The target is an anti-anti-sigma factor from an unclassified Streptomyces, and the sequence shown may be one domain of it.

Target: MALTGDLDYDTCEDLLDRVRRALREHEGTEHLRLDCRELETVDSMGLSTLLQIHRTAGQDGIGFHLDNIGPALRRLLELTGTYEHLHATQKPTAAADTQGR

Starting binder, 82 residues: SFAGMSKPQKVVYMLQLLLNLLSIMQKHHKNSPNKEIPKLIKMLMDKIINAKDPDEKFVKAIIKGTDKLIAFIDKVAKAEAQ

Modelled complex:
């Protein structure tokens, strides 16, 4: 799913609706991928929206991925301590996990 | 199921971001002793907590204040890296 333009107060609700519809149309999907190649600005409301999508996808056992992150968004994620949380390529767990670290 | 994006929900999501940011800044205290950043975070959080019936102008002001705070954090982090 490609992101284009700005992600802010005026566009955040539309993104959430697009994600909701995409997940309904592809029932049983294991991964949600947001392509950031054409994404322009992301303000703090936009970041909060991405965190909301990640949380909701996780509740449904769906992996969340941001692809082609530009330097500005990457910096925003680093400064807010959210990079590892949002960038994780975790699979949906089919069984109780064991820590293999 | 996905939550909506009403104005009260938008400020709740902003509050959650500010809580995460506060937690990160408190863990970073050993490497970055800037005490003003946690105070600024708490000030923005207090504005959200004390708001009744947030309108669009209020929500946009919180977003703008949070963006400025993040820009300040970036400036401090760059100064500490020298």

Every structure here is computed, and so is every outcome: the verdicts come from predicted interface quality, not from measured affinities.

### Variant 1: p.Tyr13Leu

There is reason to expect that p.Tyr13Leu makes binding to the target neither stronger nor weaker than in the parent (the best design so far, here the starting one). The parent stays. Tyr13 is on the binder's helix 1, where its ring rests against target Met45 and Gln52. Leu13 touches the same two residues. Presumably this spot needs a greasy surface more than it needs an aromatic ring or a hydroxyl.

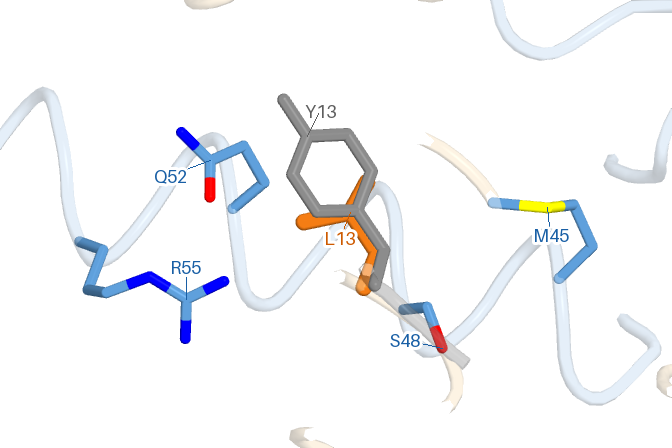
Close-up of p.Tyr13Leu, old side chain gray and new one orange, with target Met45, Ser48, Gln52 and Arg55 in blue. Each close-up shows one of several predicted models, with close polar atoms joined by dashes; the discussion ignores those that don't recur across predictions.

### Variant 2: p.Lys60His with p.Ile63Lys

The p.Lys60His, p.Ile63Lys variant is predicted to engage the target far less strongly than the parent does, so the parent stays. Both positions are on the binder's helix 3. In the parent, Lys60 lies along target Tyr9, while Ile63 sits against Tyr9 and Met45 and its backbone hydrogen-bonds to Ser44. In the variant the binder is modelled in a different pose, and neither new residue keeps a lasting contact. A likely factor is the charge placed where Ile63 had been buried in greasy contacts, though the pair can't be separated.

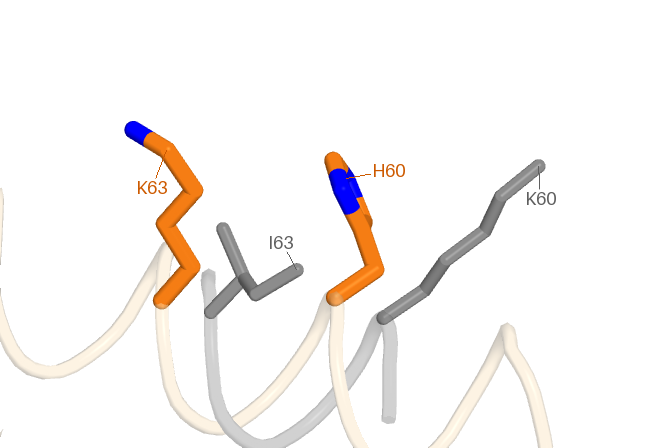
Close-up of p.Ile63Lys and p.Lys60His, with the old binder laid onto the new pose; no target residue is close enough to be drawn.

### Variant 3: p.Ile63Glu with p.Ile70Val

Together, p.Ile63Glu and p.Ile70Val likely make the binder a much looser one than the parent, which is kept. Ile63 has the Tyr9, Met45 and Ser44 contacts described above. Ile70, further along helix 3, nestles among target Leu76, Leu79 and Thr80. Both sets of contacts vanish as the modelled pose changes. Valine is only a little smaller than isoleucine, so the acid at 63 looks like the more disruptive half, but that is an inference from a double change.

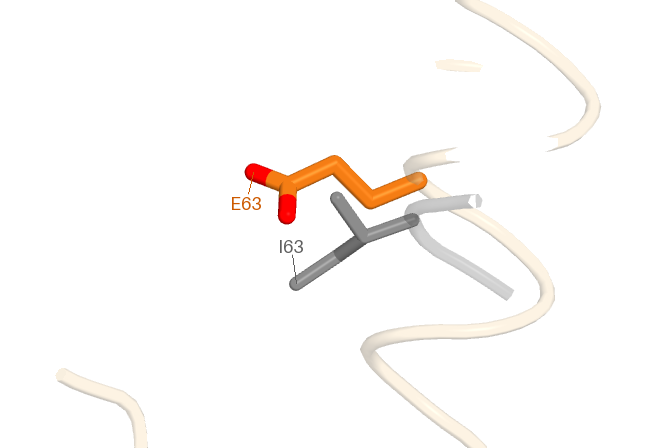
Close-up of p.Ile63Glu, with the old binder laid onto the new pose; no target residue is close enough to be drawn.

### Variant 4: p.Ile24Leu

Note re p.Ile24Leu: it is predicted to leave affinity for the target as is, and the parent carries on unchanged. Residue 24 is toward the far end of helix 1. Ile24 touches target Gly81, whereas Leu24 touches the neighbouring Thr80 instead. That is one small hydrophobic contact traded for another by a side chain of the same size, which fits the flat result.

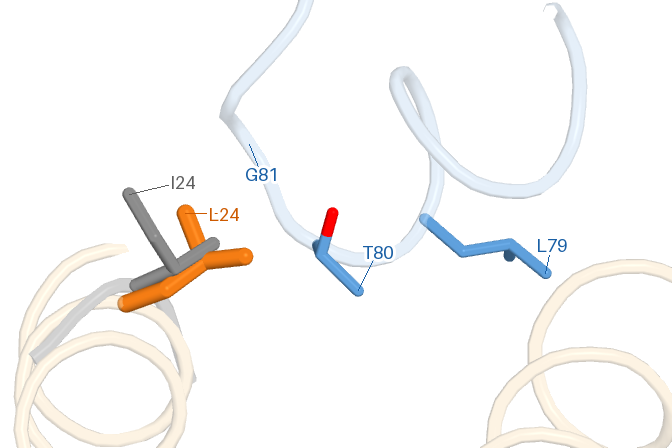
Close-up of p.Ile24Leu, with target Leu79, Thr80 and Gly81.

### Variant 5: p.Ile70Tyr

There is reason to expect that p.Ile70Tyr makes binding to the target much weaker, so the parent stays. This is a single substitution, so the predicted loss belongs to it alone. Ile70 fits against target Leu76, Leu79 and Thr80. With tyrosine there, the model can't place the binder reliably, so no new contacts can be read. The simplest inference is size: the ring is probably too bulky for the space isoleucine fills.

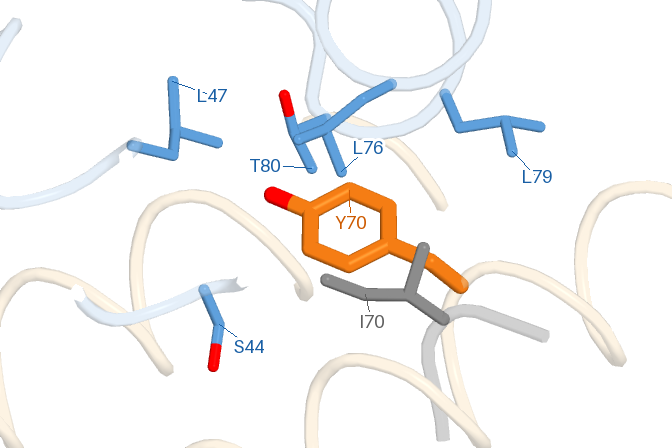
Close-up of p.Ile70Tyr, with the variant laid onto the earlier design's pose and target Ser44, Leu47, Leu76, Leu79 and Thr80 drawn.

### Variant 6: p.Leu17Arg with p.Met25Glu

The p.Leu17Arg, p.Met25Glu variant is expected to engage the target far less strongly than the parent, which remains in place. Both residues are on helix 1. Leu17 sits mid-helix against target Ser44 and Leu47, while Met25 only grazes Leu79. Neither replacement holds a stable contact, and the modelled pose is different. Putting two charges on a largely hydrophobic face is a plausible cause. Leu17 had more to lose, but the pair doesn't prove which change matters.

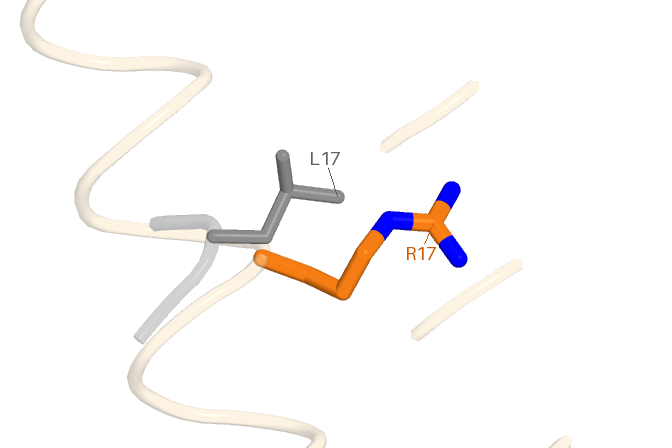
Close-up of p.Leu17Arg, with the old binder laid onto the new pose; no target residue is close enough to be drawn.

### Variant 7: p.Asn20Arg with p.Asp67Ser

Together, p.Asn20Arg and p.Asp67Ser likely make the binder a much looser one than the parent, and the parent is retained. Asn20, on helix 1, is only marginally in contact with target Leu51. Asp67, on helix 3, hydrogen-bonds to both the side chain and the backbone of Ser44, despite sitting near the like-charged Asp43. The variant has no trustworthy modelled pose, so the contacts can't say which substitution does the damage. Serine's shorter side chain may fail to keep the Ser44 bonds, but that's a guess.

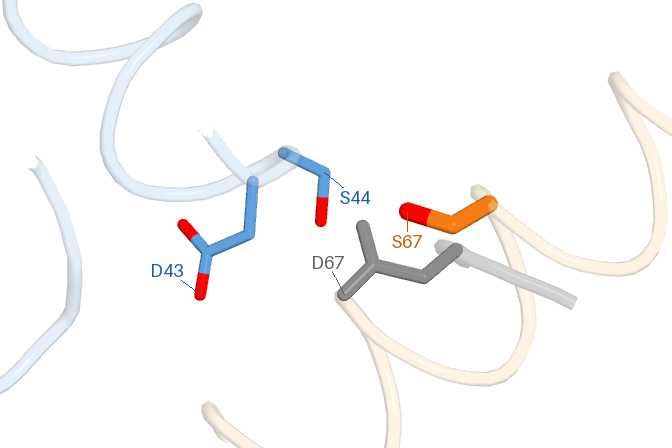
Close-up of p.Asp67Ser, with the variant laid onto the earlier design's pose and target Asp43 and Ser44 drawn.

### Variant 8: p.Phe2Gln with p.Ile24Phe

Note re p.Phe2Gln with p.Ile24Phe: the pair is predicted to improve affinity for the target, and this variant becomes the parent. Phe2, in the loop before helix 1, had touched target Leu16, Val19, Leu23, Ile53 and Thr56; Gln2 has no stable contact. Phe24 reaches Thr80 as well as Gly81. Elsewhere, the Met5 backbone gains a hydrogen bond to Glu13, and Leu17 now also meets Ser48 and Leu51. The larger side chain at 24 may offset what the loop gives up, but the two effects aren't isolated.

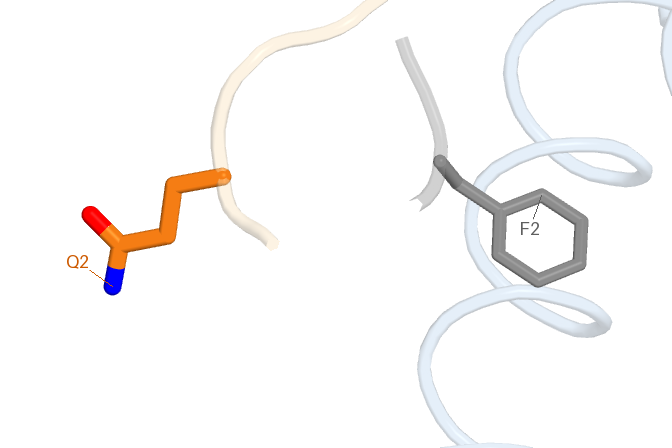
Close-up of p.Phe2Gln, with the old binder laid onto the new pose; no target residue is close enough to be drawn.

### Variant 9: p.Leu17Met

There is reason to expect that p.Leu17Met makes binding to the target stronger, and it is carried forward as the parent. Leu17 had been touching target Ser44, Leu47, Ser48 and Leu51. Met17 instead touches Leu16, Met45, Ser48 and Gln52, as the modelled pose shifts. Along helix 1, Lys10 gains contact with Glu13, Met14 with Tyr9 and Leu18 with Met45, while Met5 in the loop loses Cys12 and Glu13. Methionine's long, flexible, uncharged chain probably suits the shifted arrangement.

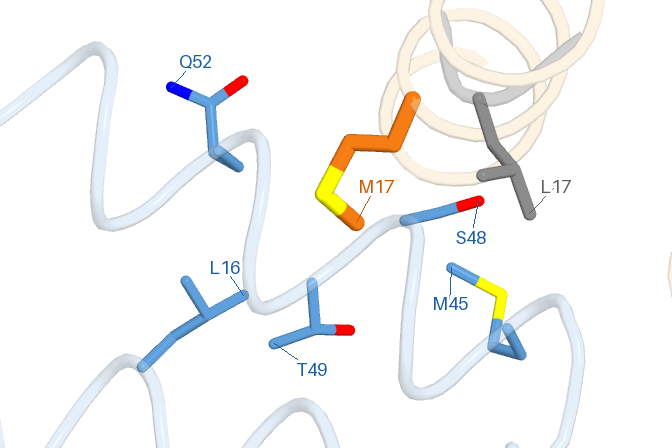
Close-up of p.Leu17Met, with the old binder laid onto the new pose and target Leu16, Met45, Ser48, Thr49 and Gln52 drawn.

### Variant 10: p.Phe24Tyr with p.Asp74Ser

The p.Phe24Tyr, p.Asp74Ser variant is predicted to engage the target about as strongly as the parent does, so the parent stays. In the shifted pose, Phe24 rests on target Leu51, Thr82 and His85. Tyr24 keeps all three and adds a hydrogen bond to His85. On helix 3, Asp74 has a salt bridge with Arg75 and touches Leu79; Ser74 keeps the Leu79 contact but has only a hydrogen bond to Arg75. A small polar gain and a small loss of charge pairing may cancel.

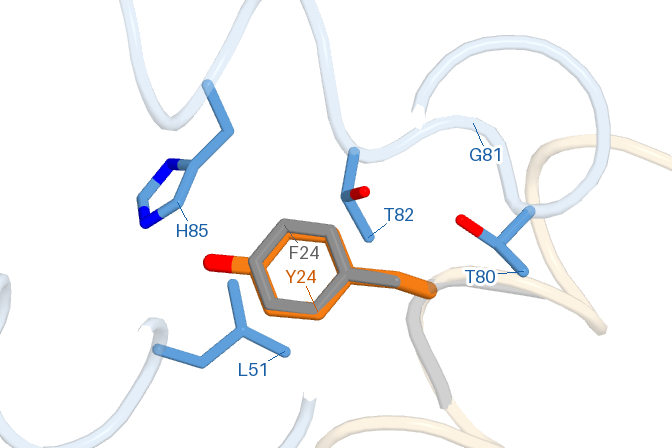
Close-up of p.Phe24Tyr, with target Leu51, Thr80, Gly81, Thr82 and His85.

### Variant 11: p.Met14Lys with p.Met17Leu

Together, p.Met14Lys and p.Met17Leu likely make the binder neither tighter nor looser than the parent, which is kept. Lys14 still lies along target Tyr9 and Met45 and adds a salt bridge with Glu13. Leu17 keeps Met45 and Gln52 but drops the Leu16 contact, and its backbone hydrogen-bonds to Ser48. Leu18 picks up Ser44, while Tyr13 loses Gln52 and Glu56 loses its hydrogen bond to Tyr9. The new charge pair may be making up for the poorer fit at 17, but the pairing leaves that open.

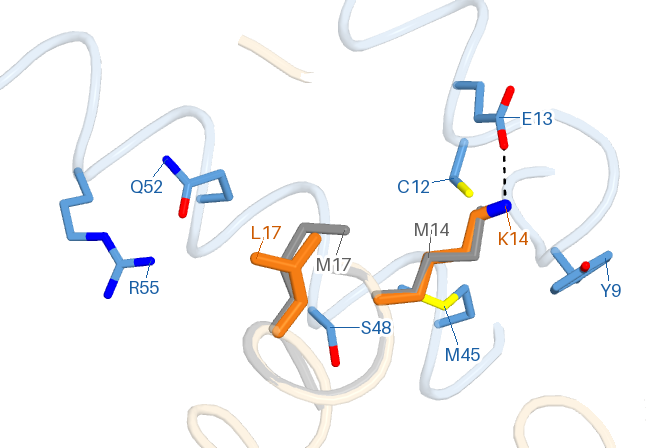
Close-up of p.Met17Leu and p.Met14Lys, with target Tyr9, Cys12, Glu13, Met45, Ser48, Gln52 and Arg55.

### Variant 12: p.Phe24Leu with p.Lys78Tyr

Note re p.Phe24Leu with p.Lys78Tyr: the pair is predicted to leave affinity for the target as is, and the parent stays. Leu24 touches the same target residues as Phe24: Leu51, Thr82 and His85. Lys78, near the end of helix 3, is only loosely near Arg75, and Tyr78 has no lasting contact at all. Hydrophobic character at 24 seems to be enough in this pose, with or without a ring.

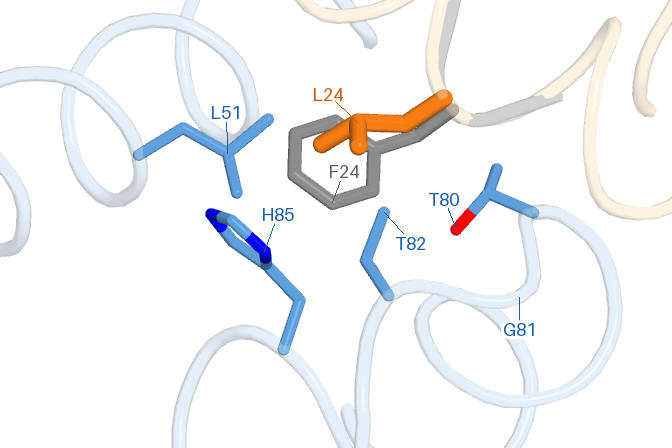
Close-up of p.Phe24Leu, with target Leu51, Thr80, Gly81, Thr82 and His85.

### Variant 13: p.Asn20Glu with p.His28Lys

There is reason to expect that p.Asn20Glu with p.His28Lys makes binding to the target neither stronger nor weaker, so the parent holds. In the shifted pose, Asn20 hydrogen-bonds to target Arg55, and Glu20 turns that into a salt bridge, as opposite charges should. At the end of helix 1, Lys28 still touches Thr80 and Gly81 but loses His28's hydrogen bond to the backbone of Glu78. Gains and losses look balanced, even with new backbone hydrogen bonds from Met17 to Ser48 and from Met25 to the backbone of Thr80.

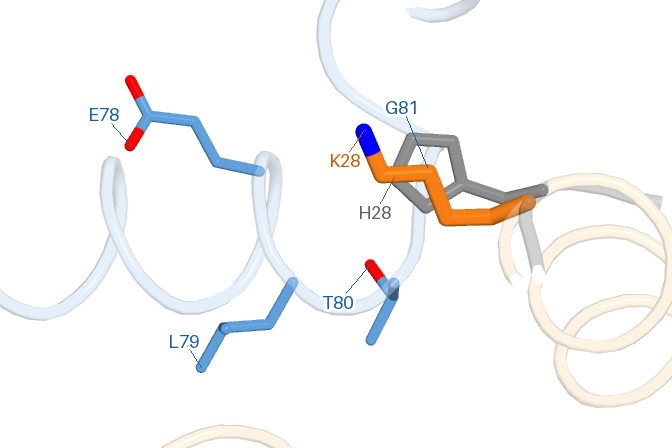
Close-up of p.His28Lys, with target Glu78, Leu79, Thr80 and Gly81.

### Variant 14: p.Lys78Leu

The p.Lys78Leu variant is expected to engage the target as strongly as the parent does, and the parent is unchanged. Lys78 has only a marginal contact with target Arg75, and so does Leu78. With so little interface here, swapping a charged side chain for a greasy one has little to act on.

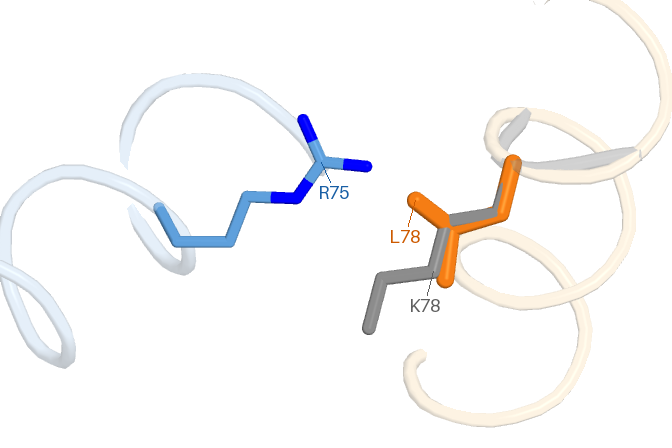
Close-up of p.Lys78Leu, with target Arg75.

### Variant 15: p.Leu18Ile with p.Asp67Asn

Together, p.Leu18Ile and p.Asp67Asn likely make the binder neither tighter nor looser than the parent, which stays. Ile18 keeps Leu18's contact with target Met45. Asn67 keeps both hydrogen bonds to Ser44, side chain and backbone, and removes the negative charge that sat near Asp43. Relieving that repulsion brings no visible predicted gain; Ile70 also loses its contact with Leu79, which may count against it.

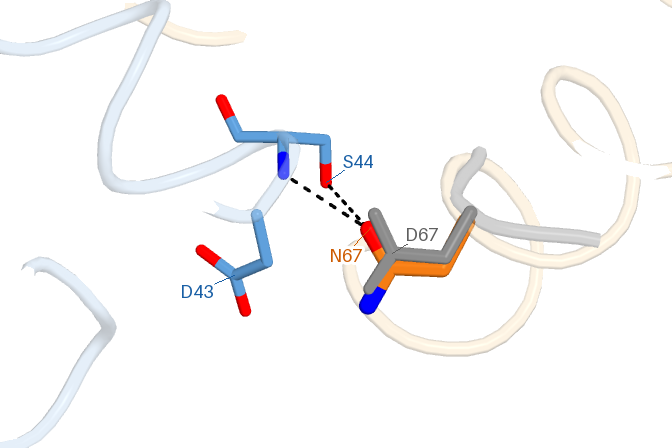
Close-up of p.Asp67Asn, with target Asp43 and Ser44.

### Variant 16: p.Asp74Glu

Note re p.Asp74Glu: it is predicted to leave affinity for the target as is, and the parent is kept. Glu74 holds the same salt bridge with target Arg75 and the same contact with Leu79. Ile70 nearby loses Leu79. The acid is what the two side chains share, and the extra length seems to buy nothing.

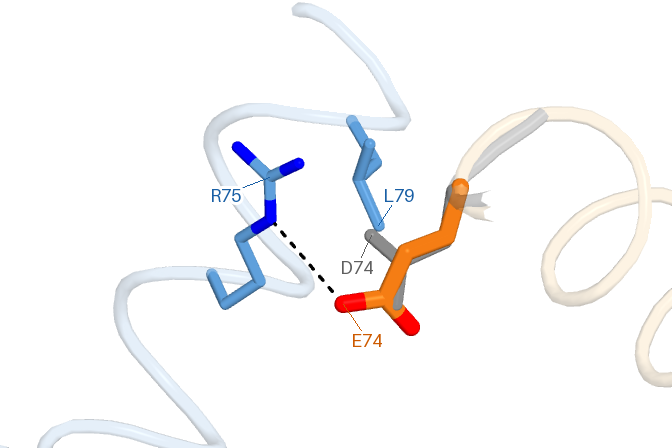
Close-up of p.Asp74Glu, with target Arg75 and Leu79.

### Where it ends up

The best design is the one from variant 9, carrying p.Phe2Gln, p.Leu17Met and p.Ile24Phe. It is predicted to bind far better than the starting binder, with a confidently modelled interface.

Final binder: SQAGMSKPQKVVYMLQMLLNLLSFMQKHHKNSPNKEIPKLIKMLMDKIINAKDPDEKFVKAIIKGTDKLIAFIDKVAKAEAQ

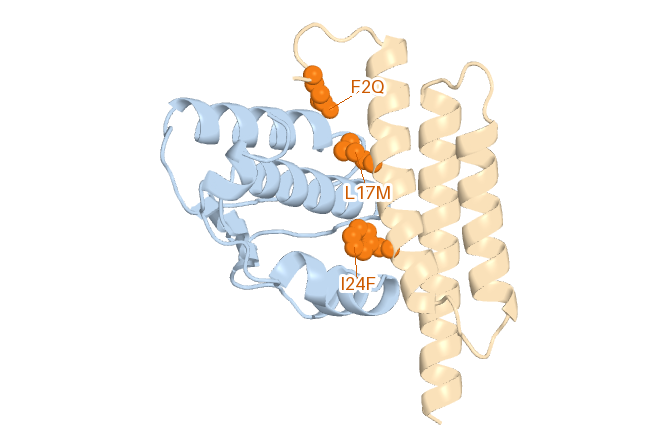
The whole final complex, target pale blue and binder pale orange, with the side chains that differ from the start as orange spheres.

### What this target wants from a binder

The predictions favor two binder helices that present hydrophobic side chains, with polar groups at a few defined points.

On helix 3, keep Ile70 against target Leu76, Leu79 and Thr80. Tyrosine there is predicted to be very costly on its own. Keep Ile63 against Tyr9 and Met45 too: lysine and glutamate both coincide with large predicted losses, though each came with a second substitution.

On helix 1, position 17 favors an uncharged, flexible side chain. Methionine beats leucine in the one direct comparison, leucine holds level when Lys14 comes with it, and arginine appears only in a failed pair. Position 24 wants something hydrophobic that reaches Leu51, Thr82 and His85. Phenylalanine arrives with a gain, but leucine and tyrosine hold level in pairs, so the ring isn't clearly essential. Positions 13 and 18 accept a swap between hydrophobic residues.

For polar contacts, position 67 should hydrogen-bond to Ser44. Aspartate and asparagine both do, while serine is in doubt because it was tried only alongside Asn20Arg. Position 20 faces Arg55, so asparagine or glutamate suits it and arginine is a poor bet. An acid at 74 pairs with Arg75, but serine is tolerated in a pair, so it looks helpful rather than vital. Position 78 hardly matters.

Above all, avoid putting charge into the greasy center of either helix face, and avoid bulk at position 70.